# Substitutions in a minibinder against a DUF6916 domain-containing protein

The target is a DUF6916 domain-containing protein from Oceanospirillaceae.

Target sequence: MEAITYDSMESLLGQQVTLSDQADNSVRLTISEVERTALDGDDWEAFAVSLEGQDDFRVPQGMYRLTHEAIGSGELFITAHGPTEYQAVISRKR

Starting minibinder: SEYVYEGPKEDIVDLLKDLLKIVKSKKTKKKLRKALKKVKKGKSVTIRDGNTTLTIVPEGGKEGDSLEIEVDLEDPEDTMVFATLANHMALNQ

This is the structural model for those sequences.
């Protein structure tokens, strides 16, 4: 069962999720936007998740585990777009 | 950090073709076309995005013939496309 989908991320809009690294360091991020991308269609599920942090930590670009009680956990690649602004762009073949 | 992902050639080709359809920048299109040609031949592509190196290996491909592509960190389309590749490969392991 895939934890990170358009529907699961949209259902968590406005809620906090836990983002952890391989050393079990973790931070809380807020899902602030979930939008389908131009790639989305009959062949691809494709969407972007915007994530907001706080001034007291920075998340370097890379692979992390996202966890939430309602969905479990999954991996995603995070890019930083400001001191407290992050994004993941997901695509999955249907 | 360094990531090496293997996947079916046809899946990687399909994603690259579909990304090529939505990209507007000629520079990013050129990078995608180069990657597509290499993957179609069963060859690996290594993408550098700042401190991150991502190598995409078609299953059954030759590891010695890697094409290297550098992401322009100031180009949002470059960054989005190659982040999409990274997430896709990671989610399909």
């Amino acid at each position: 069962m895939e934890a990170i989908t358009y529907d699961s991320m949209e259902s968590l809009l406005g809620q906090q999720v836990t983002l952890s690294d391989q050393a079990d360091n973790s931070v809380r991020l807020t899902i602030s936007e979930v939008e389908r991308t131009a790639l989305d269609g009959d062949d691809w599920e494709a969407f972007a998740v915007s994530l907001e942090g706080q001034d007291d930590f920075r998340v370097p670009q890379g692979m992390y585990r996202l966890t939430h009680e309602a969905i479990g956990s999954g991996e995603l690649f995070i890019t930083a777009h400001g001191p407290t602004e992050y994004q993941a762009v997901i695509s999955r073949k249907r | 950090s360094e990531y090496v992902y293997e996947g079916p050639k046809e899946d990687i080709v399909d994603l690259l073709k579909d990304l090529l359809k939505i990209v507007k920048s000629k520079k990013t299109k050129k990078k995608l076309r180069k990657a597509l040609k290499k993957v179609k031949k069963g060859k690996s592509v290594t993408i550098r995005d700042g401190n991150t190196t991502l190598t995409i290996v078609p299953e059954g491909g030759k590891e010695g013939d890697s094409l290297e592509i550098e992401v322009d960190l100031e180009d949002p389309e470059d960054t989005m496309v190659f982040a999409t590749l990274a997430n896709h490969m990671a989610l399909n392991q």

All structures and binding outcomes described here are computed, and none has been measured.

## The first strand and the contacts with Leu39 and Trp44

The first variant makes the substitution Tyr5→Val in strand 1 of the binder, where the tyrosine has no lasting contact with the target. The variant is predicted to bind about as well as the starting design, which remains the running best. Valine makes no lasting contact either, so the position probably contributes little to recognition.

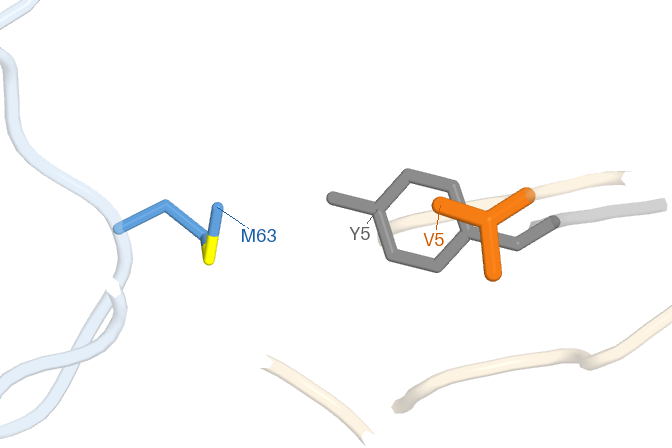
Tyr5→Val near target Met63, with the old side chain in gray, the new one in orange and target residues in blue. Each close-up shows one of several predicted models, with close polar atoms joined by dashes; only those that persist from model to model count as bonds in the text.

Ile22→Val shortens a side chain in binder helix 1 that rests against Ala38 and Leu39 in a target loop. Under this variant, interaction with the target is predicted to be favored, and it becomes the running best. Valine keeps the contact with Ala38, though in this model it does not pack against Leu39. A smaller branched, nonpolar group may let the helix settle more comfortably against the loop.

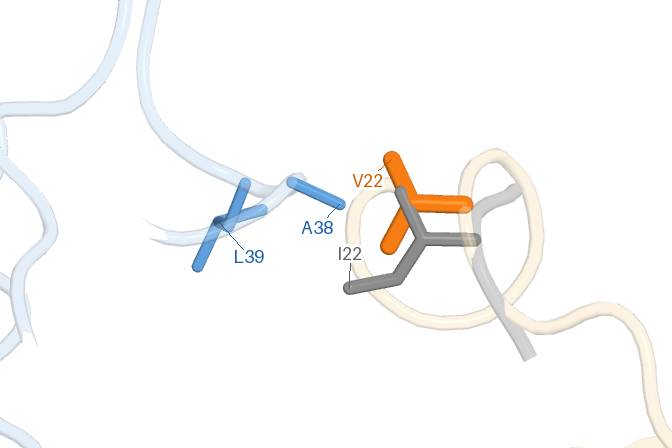
Ile22→Val with target Ala38 and Leu39.

One turn earlier in the same helix, Leu19→Val replaces a leucine that only grazes target Leu39. Predicted binding trails that of the running best, and the leucine stays. Valine has no steady contact with the target, apparently being too short to reach the loop. Binder Asp18 also ceases to lie near the like-charged target Asp43, but any relief this brings is not enough.

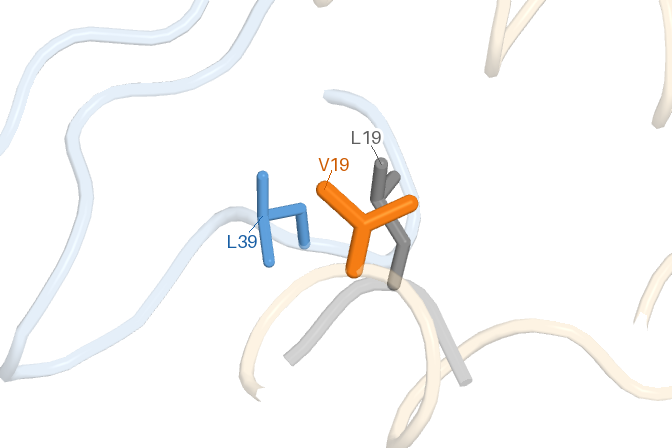
Leu19→Val with target Leu39.

His88→Phe, in binder helix 3, exchanges a polar ring that lies against target Trp44 for a nonpolar one. Seemingly, the predicted affinity is higher than that of the running best, and Phe88 is carried forward. The contacts do not explain the gain: phenylalanine only brushes Trp44 here, while binder Asn87 loses its packing on target Phe77 and its hydrogen bonds to the backbone of Phe77 and Val89. One possibility is that phenylalanine is easier to bury, having no ring nitrogens that need partners.

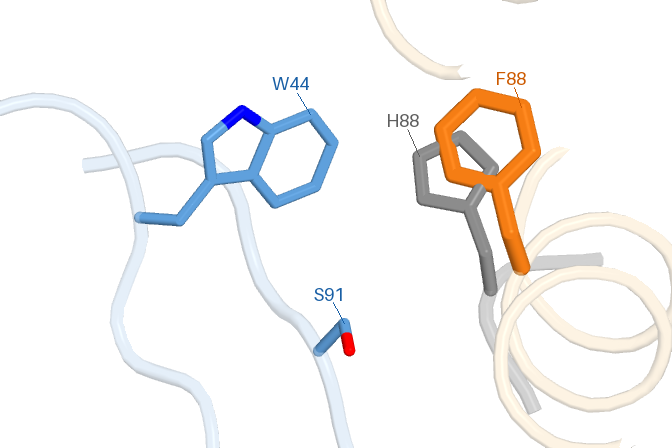
His88→Phe with target Trp44 and Ser91.

## The surface around Gln61, Phe77 and Val89

The next variant combines Leu19→Ile, Thr52→Arg and Met80→Leu. In the running best, Leu19 now packs against target Leu39, and Thr52 in strand 3 hydrogen-bonds to target Gln61 and leans on Phe77. Met80 in helix 3 lightly touches target Thr37, Ala38 and Val89. Predicted engagement with the target likely fades sharply, and the variant is set aside.

Ile19 only skims Leu39, and Leu80 retains just a faint contact with Val89. Arg52 lies along Gln61 and bonds to its backbone but leaves Phe77. Binder Tyr3 also loses Phe77, along with its hydrogen bond to the backbone of target Met63. The damage is widespread and cannot be assigned to one substitution.

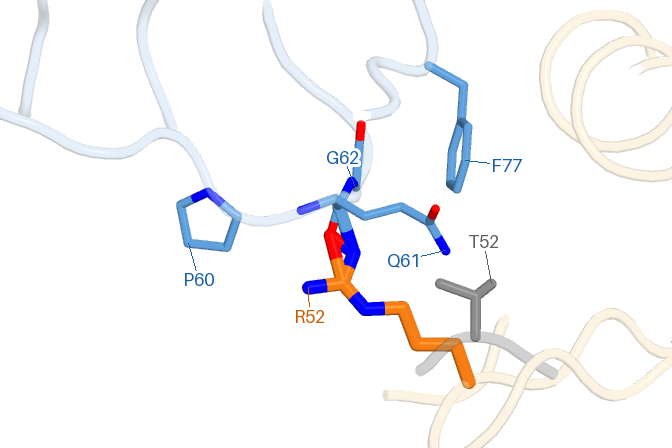
Thr52→Arg with target Pro60, Gln61, Gly62 and Phe77.

Leu19→Ile, Thr52→Ser and Met80→Gln alter the same binder positions, with their contacts to target Leu39, to Gln61 and Phe77, and to Thr37, Ala38 and Val89, respectively. The modeling suggests that this set loosens binding greatly, and it is not kept. No reliable pose emerges, so there are no new contacts to read. Serine lacks threonine's methyl group and glutamine is more polar than methionine, so lost nonpolar surface may contribute, as may the changed branching at position 19.

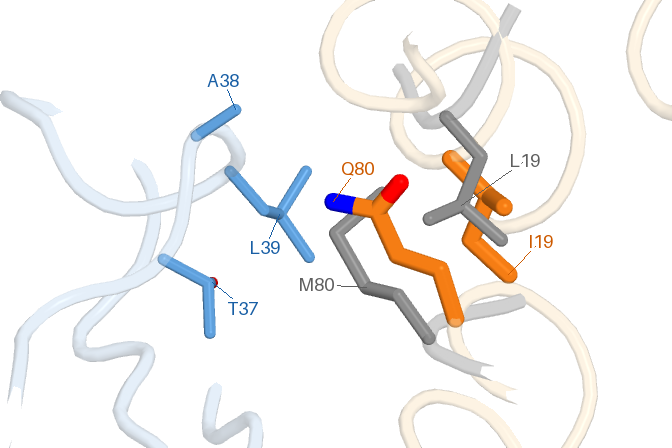
Met80→Gln and Leu19→Ile, laid onto the earlier design's pose, with target Thr37, Ala38 and Leu39.

Ala83→Trp places a large ring in helix 3, where the alanine sits against target Val89. This variant is predicted to bind the target worse, so Ala83 remains. Tryptophan touches target Thr79 as well as Val89, and binder Asn87 gains packing on target Val89 and Ile90. Added contact need not mean a better fit, and the bulky ring may keep the helix from seating well on the target's strands.

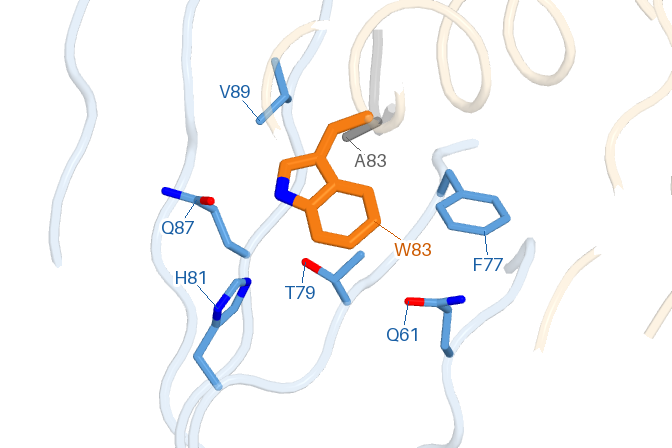
Ala83→Trp with target residues including Phe77, Thr79 and Val89.

Phe82→Thr replaces the neighboring binder residue, whose ring packs against target Phe77. Under this variant, interaction with the target is predicted to be strongly disfavored, and the running best stands. Threonine makes no steady target contact, and binder Asp49 loses its hydrogen bond to Gln61, although Asn87 gains contact with Ile90. The ring probably covers a nonpolar patch that a short polar side chain cannot reach, and it may also brace the binder's own fold.

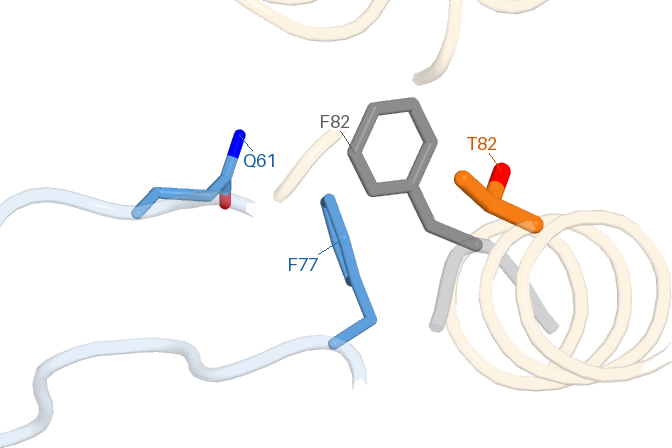
Phe82→Thr with target Gln61 and Phe77.

Thr79→Val swaps a hydroxyl for a methyl group in helix 3, at a binder residue in marginal contact with the target's own Thr79, His81 and Gln87. Predicted binding falls behind that of the running best, and the variant is dropped. Valine still grazes target Thr79 and His81 but no longer Gln87. In this setting it seems to give up a polar group without gaining firm packing, though such faint contacts are weak evidence.

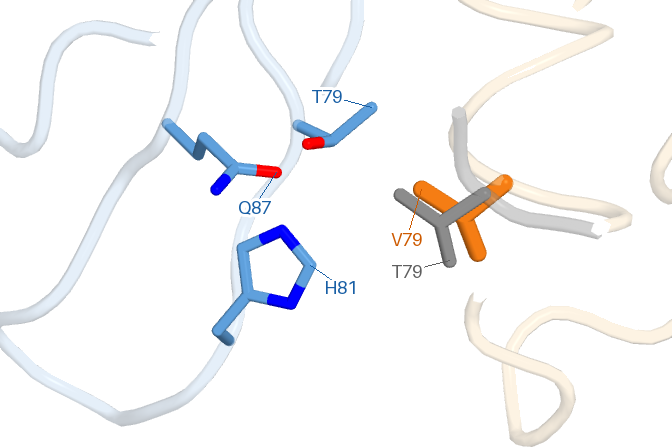
Binder Thr79→Val with target Thr79, His81 and Gln87.

Phe82→Met puts a flexible nonpolar chain in place of the binder ring that meets target Phe77. The predicted affinity appears far lower than that of the running best, so phenylalanine is retained. Methionine finds no stable target contact. Binder Tyr3 comes away from Phe77, and Leu19 and Val22, both touching target Leu39 in the running best, come away from it. Asn87 regains its backbone hydrogen bonds and its packing on Phe77, to no net benefit. Taken with the threonine variant, this suggests that position 82 needs the size and rigid shape of a ring, beyond mere hydrophobicity.

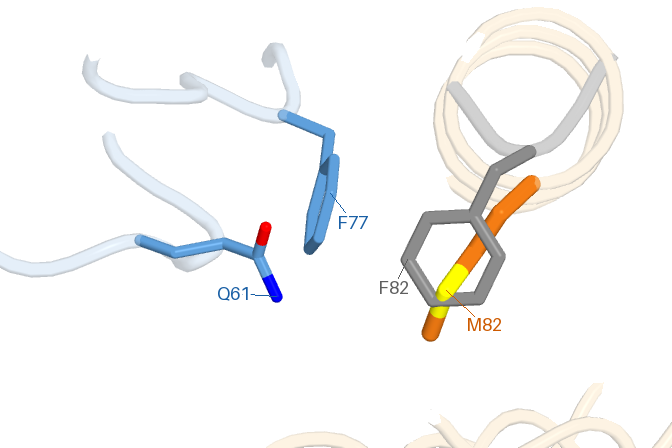
Phe82→Met with target Gln61 and Phe77.

Asp49→Met removes a charge from binder strand 2, where the aspartate hydrogen-bonds to target Gln61. Predicted engagement with the target likely intensifies, and this variant becomes the running best. Met49 holds Gln61 through a backbone hydrogen bond. Elsewhere, binder Met80 and Asn87 gain packing on target Val89, while Val22 lets go of Leu39. A plausible reading is that the link to Gln61 needs no carboxylate, and that a neutral chain costs less to shield from water near Phe77.

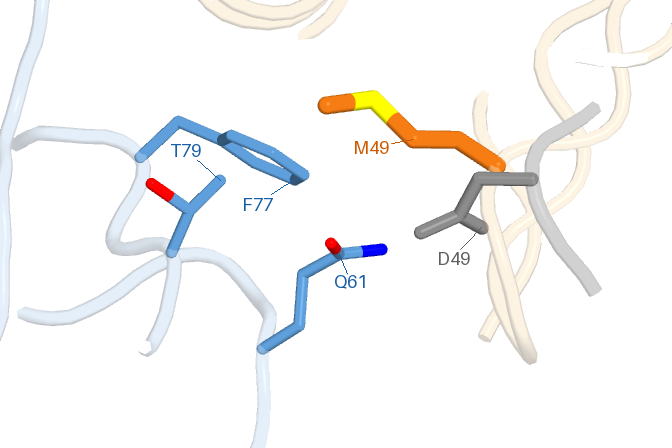
Asp49→Met with target Gln61, Phe77 and Thr79.

## The rim at Trp44 and Lys93

Ser1→Gln, Asp18→Tyr and Phe88→Ile are made together. Binder Ser1 lightly touches target Gln61. Asp18 packs against target Trp44 and hydrogen-bonds to it, despite lying near Asp43, and Phe88 now also rests on Trp44. The modeling suggests that the combination greatly loosens binding, and it is discarded. The variant has no dependable pose. Changing both of these partners of Trp44 at once may be the cause, outweighing any benefit from removing the like charge.

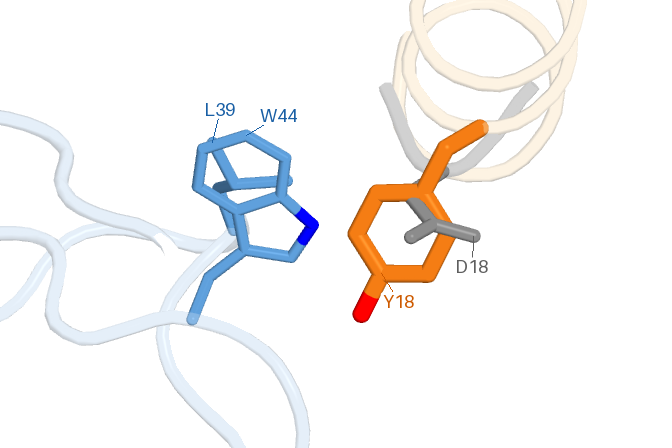
Asp18→Tyr with target Leu39 and Trp44.

Another variant joins Asp14→Phe and Leu15→Arg in helix 1 with Ala83→Gln in helix 3. The original residues form, in that order, a salt bridge with target Lys93, a nonpolar contact with Trp44 and a close contact with Val89. The variant is predicted to bind far worse and is not adopted. The model cannot place it with confidence. Each substitution is a reasonable suspect, since the set removes the acid facing Lys93, brings a positive charge into the same region and enlarges position 83.

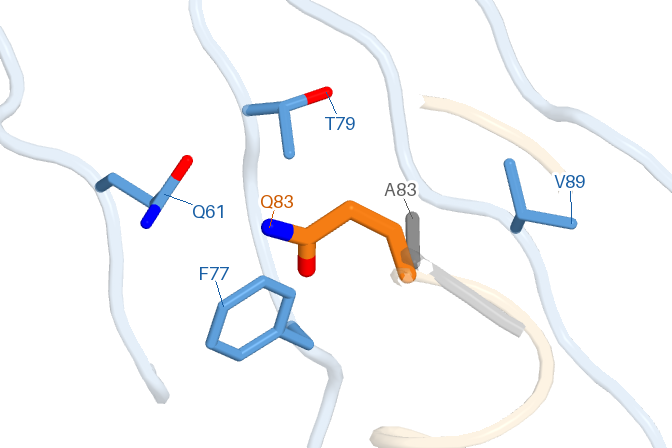
Ala83→Gln, laid onto the earlier design's pose, with target Gln61, Phe77, Thr79 and Val89.

Asp18→Ala, Leu19→Ile and Ala90→Glu change binder residues that meet target Trp44, Leu39 and Met63, respectively. Under this variant, interaction is predicted to be heavily disfavored, leaving the running best unchanged. Again no trustworthy pose is found. Alanine cannot supply the side-chain hydrogen bond to Trp44, and glutamate would put a charge against the nonpolar Met63, but neither effect can be separated from that of Ile19.

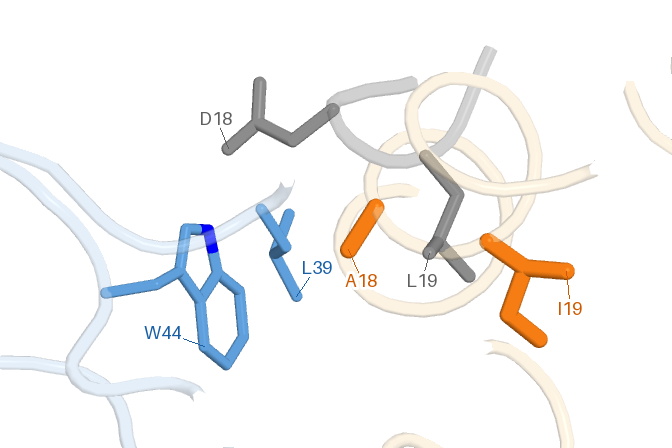
Asp18→Ala and Leu19→Ile, laid onto the earlier design's pose, with target Leu39 and Trp44.

The next set is Asp14→Thr, Lys21→Glu and Thr84→Ala. Binder Asp14 pairs with target Lys93, Lys21 has no regular target contact, and Thr84 in helix 3 grazes target Leu39, Val89 and Ser91. Predicted binding trails that of the running best by a wide margin, and none of these is kept.

Thr14 only brushes Trp44 and Lys93, Glu21 stays clear of the target, and Ala84 faintly touches Val89 and Ser91. Binder Tyr3 loses target Phe77, and Leu91 loses Met63 and Glu75. Met49 gains packing on Phe77, while Asn87 gains Leu76 and a hydrogen bond to the Phe77 backbone. The broken salt bridge is an attractive explanation, but no variant tests it alone.

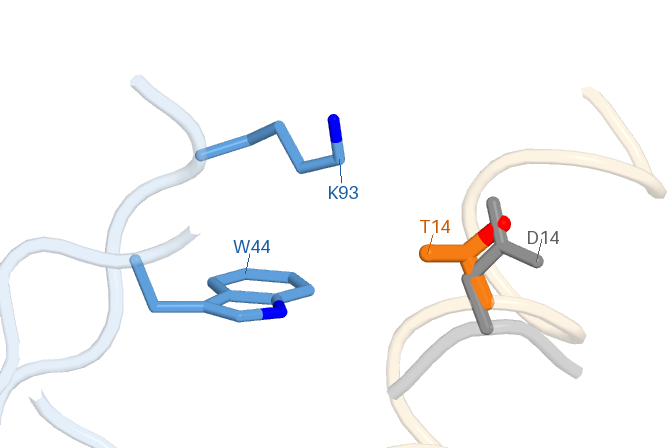
Asp14→Thr with target Trp44 and Lys93.

## The strands and loop facing the binder's helices

Lys41→Asp, Met49→Ile and Asn87→Arg span several parts of the binder. Lys41 in helix 2 makes no steady target contact, and Met49 has its backbone hydrogen bond with target Gln61. Asn87 lies on target Val89 and, in this model, bonds to the backbone of Ser91. The predicted affinity seems far below that of the running best, and the variant is left behind. Without a credible pose the cause is uncertain. Arginine may be too long for a site where a compact amide meets the target's backbone.

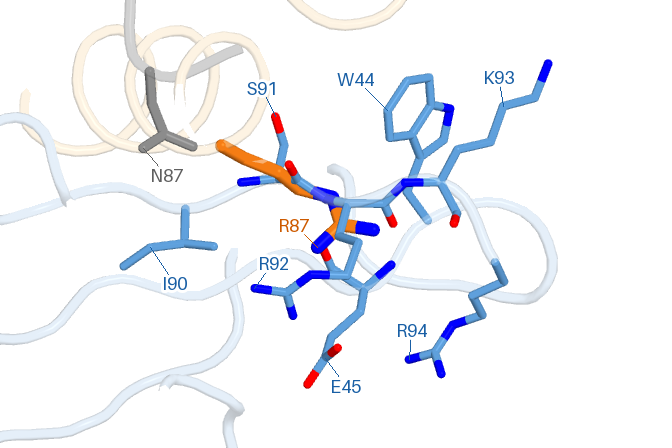
Asn87→Arg, laid onto the earlier design's pose, with target residues including Trp44, Ile90, Ser91 and Lys93.

Leu19→Trp, Leu73→Phe and Thr84→Ile each add bulk. Binder Leu19 packs on target Leu39, Leu73 in a loop just touches Gln61, and Thr84 grazes Leu39, Val89 and Ser91. Predicted engagement likely fades steeply, so the running best is unchanged. Trp19 still meets Leu39, but Phe73 has no steady contact and Ile84 only brushes Ser91. Binder Phe88 loses target Trp44 and Leu91 loses Met63 and Glu75, while Phe82 renews its contact with Phe77. Together, the larger side chains may displace the far end of helix 3.

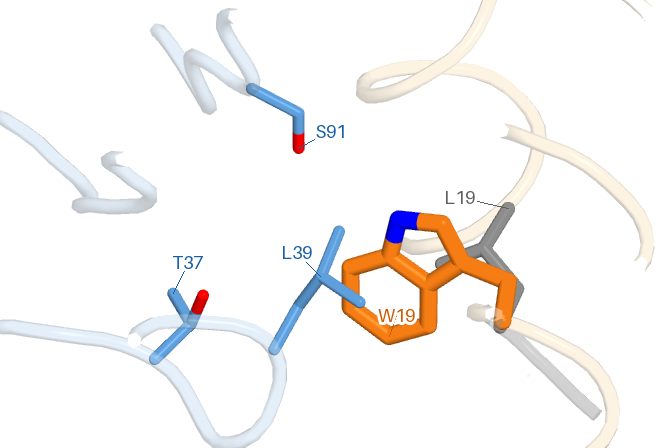
Leu19→Trp with target Thr37, Leu39 and Ser91.

Ser66→Gly, Thr79→Val and Thr84→Ser come as one variant. Binder Ser66 sits in a loop without steady target contact, Thr79 now grazes only target His81, and Thr84 lightly touches Leu39, Val89 and Ser91. The modeled complex suggests that the set tightens binding, and it becomes the running best.

Gly66 stays off the target, Val79 packs against His81, and Ser84 settles on Val89. Binder Leu73 gains a backbone hydrogen bond with His81, Tyr3 gains target Gly62, and Met49 gains Phe77. In exchange, Thr52 leaves Phe77, Met80 leaves Val89 and Leu91 leaves Met63. Thr79→Val alone lowered predicted binding in an earlier design, so its effect may depend on context, or its companions may outweigh it. Perhaps the smaller Ser84 lets the helix shift toward His81, but the gain belongs to the set as a whole.

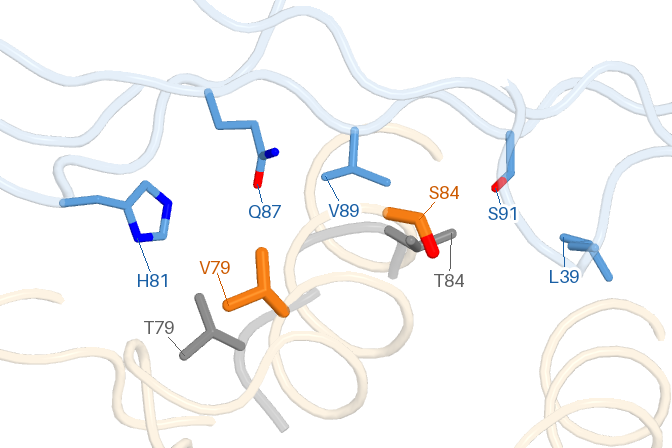
Binder Thr84→Ser and Thr79→Val with target Leu39, His81, Gln87, Val89 and Ser91.

Val22→Ser introduces a hydroxyl where binder helix 1 rests on target Ala38. The variant is predicted to bind far worse, and valine stays. Serine still touches Ala38, but binder Leu73 loses its hydrogen bond to His81, Val79 moves from His81 to target Thr79, and Tyr3 leaves Gly62, while Thr52 returns to Phe77. A small polar group probably supports the helix less well, letting the pose shift. Of isoleucine, valine and serine, valine seems to offer the best balance of size and nonpolar surface.

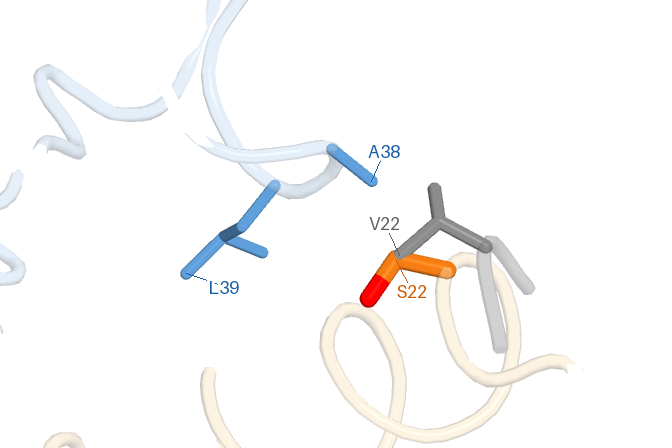
Val22→Ser with target Ala38 and Leu39.

## The interface as a whole

The overall best design carries Ile22→Val, Asp49→Met, Ser66→Gly, Thr79→Val, Thr84→Ser and His88→Phe. It is predicted to bind far better than the starting design, and its interface is modeled with confidence.

Final minibinder: SEYVYEGPKEDIVDLLKDLLKVVKSKKTKKKLRKALKKVKKGKSVTIRMGNTTLTIVPEGGKEGDGLEIEVDLEDPEDVMVFASLANFMALNQ

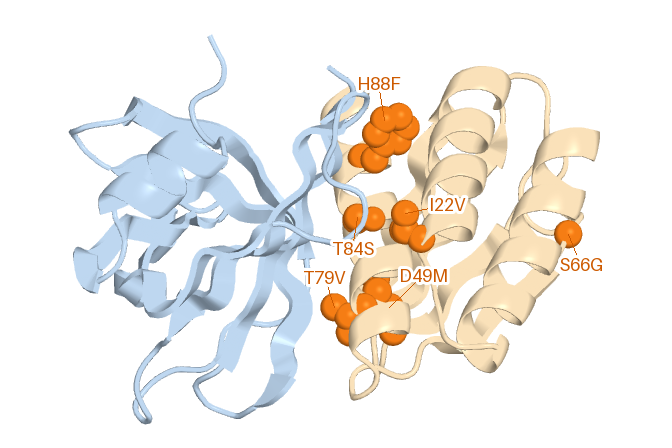
The final complex, with the target in pale blue, the binder in pale orange and the side chains that differ from the start as orange spheres.

The predictions favor a binder that lays helix 3 closely across the target's strands. Small side chains suit binder positions 83 and 84 over target Val89, and Ala90 sits against target Met63. The compact amide of binder Asn87 bonds to the backbone of target Phe77 and Val89, although its partners vary between models. Binder Phe82 is favored over both replacements tried, even though its direct contact with Phe77 is absent from the final model. In the final combination, binder Val79 and Leu73 meet target His81.

Along the target's loop and Trp44, the predictions favor well-sized nonpolar groups: binder Val22 on Ala38, Leu19 on Leu39, and Phe88, with the unchanged Leu15, on Trp44. On the other flank, a neutral Met49 is preferred to aspartate beside target Gln61 and Phe77, with binder Thr52 bonding to Gln61 and Tyr3 to the Met63 backbone. Binder Asp14, paired with target Lys93, and Asp18, bonded to Trp44, appear worth keeping, though they were changed only alongside other residues.

The clearest things to avoid, according to the predictions, are a bulky ring at binder position 83, loss of the ring at 82, a shorter side chain at 19 and a small polar one at 22.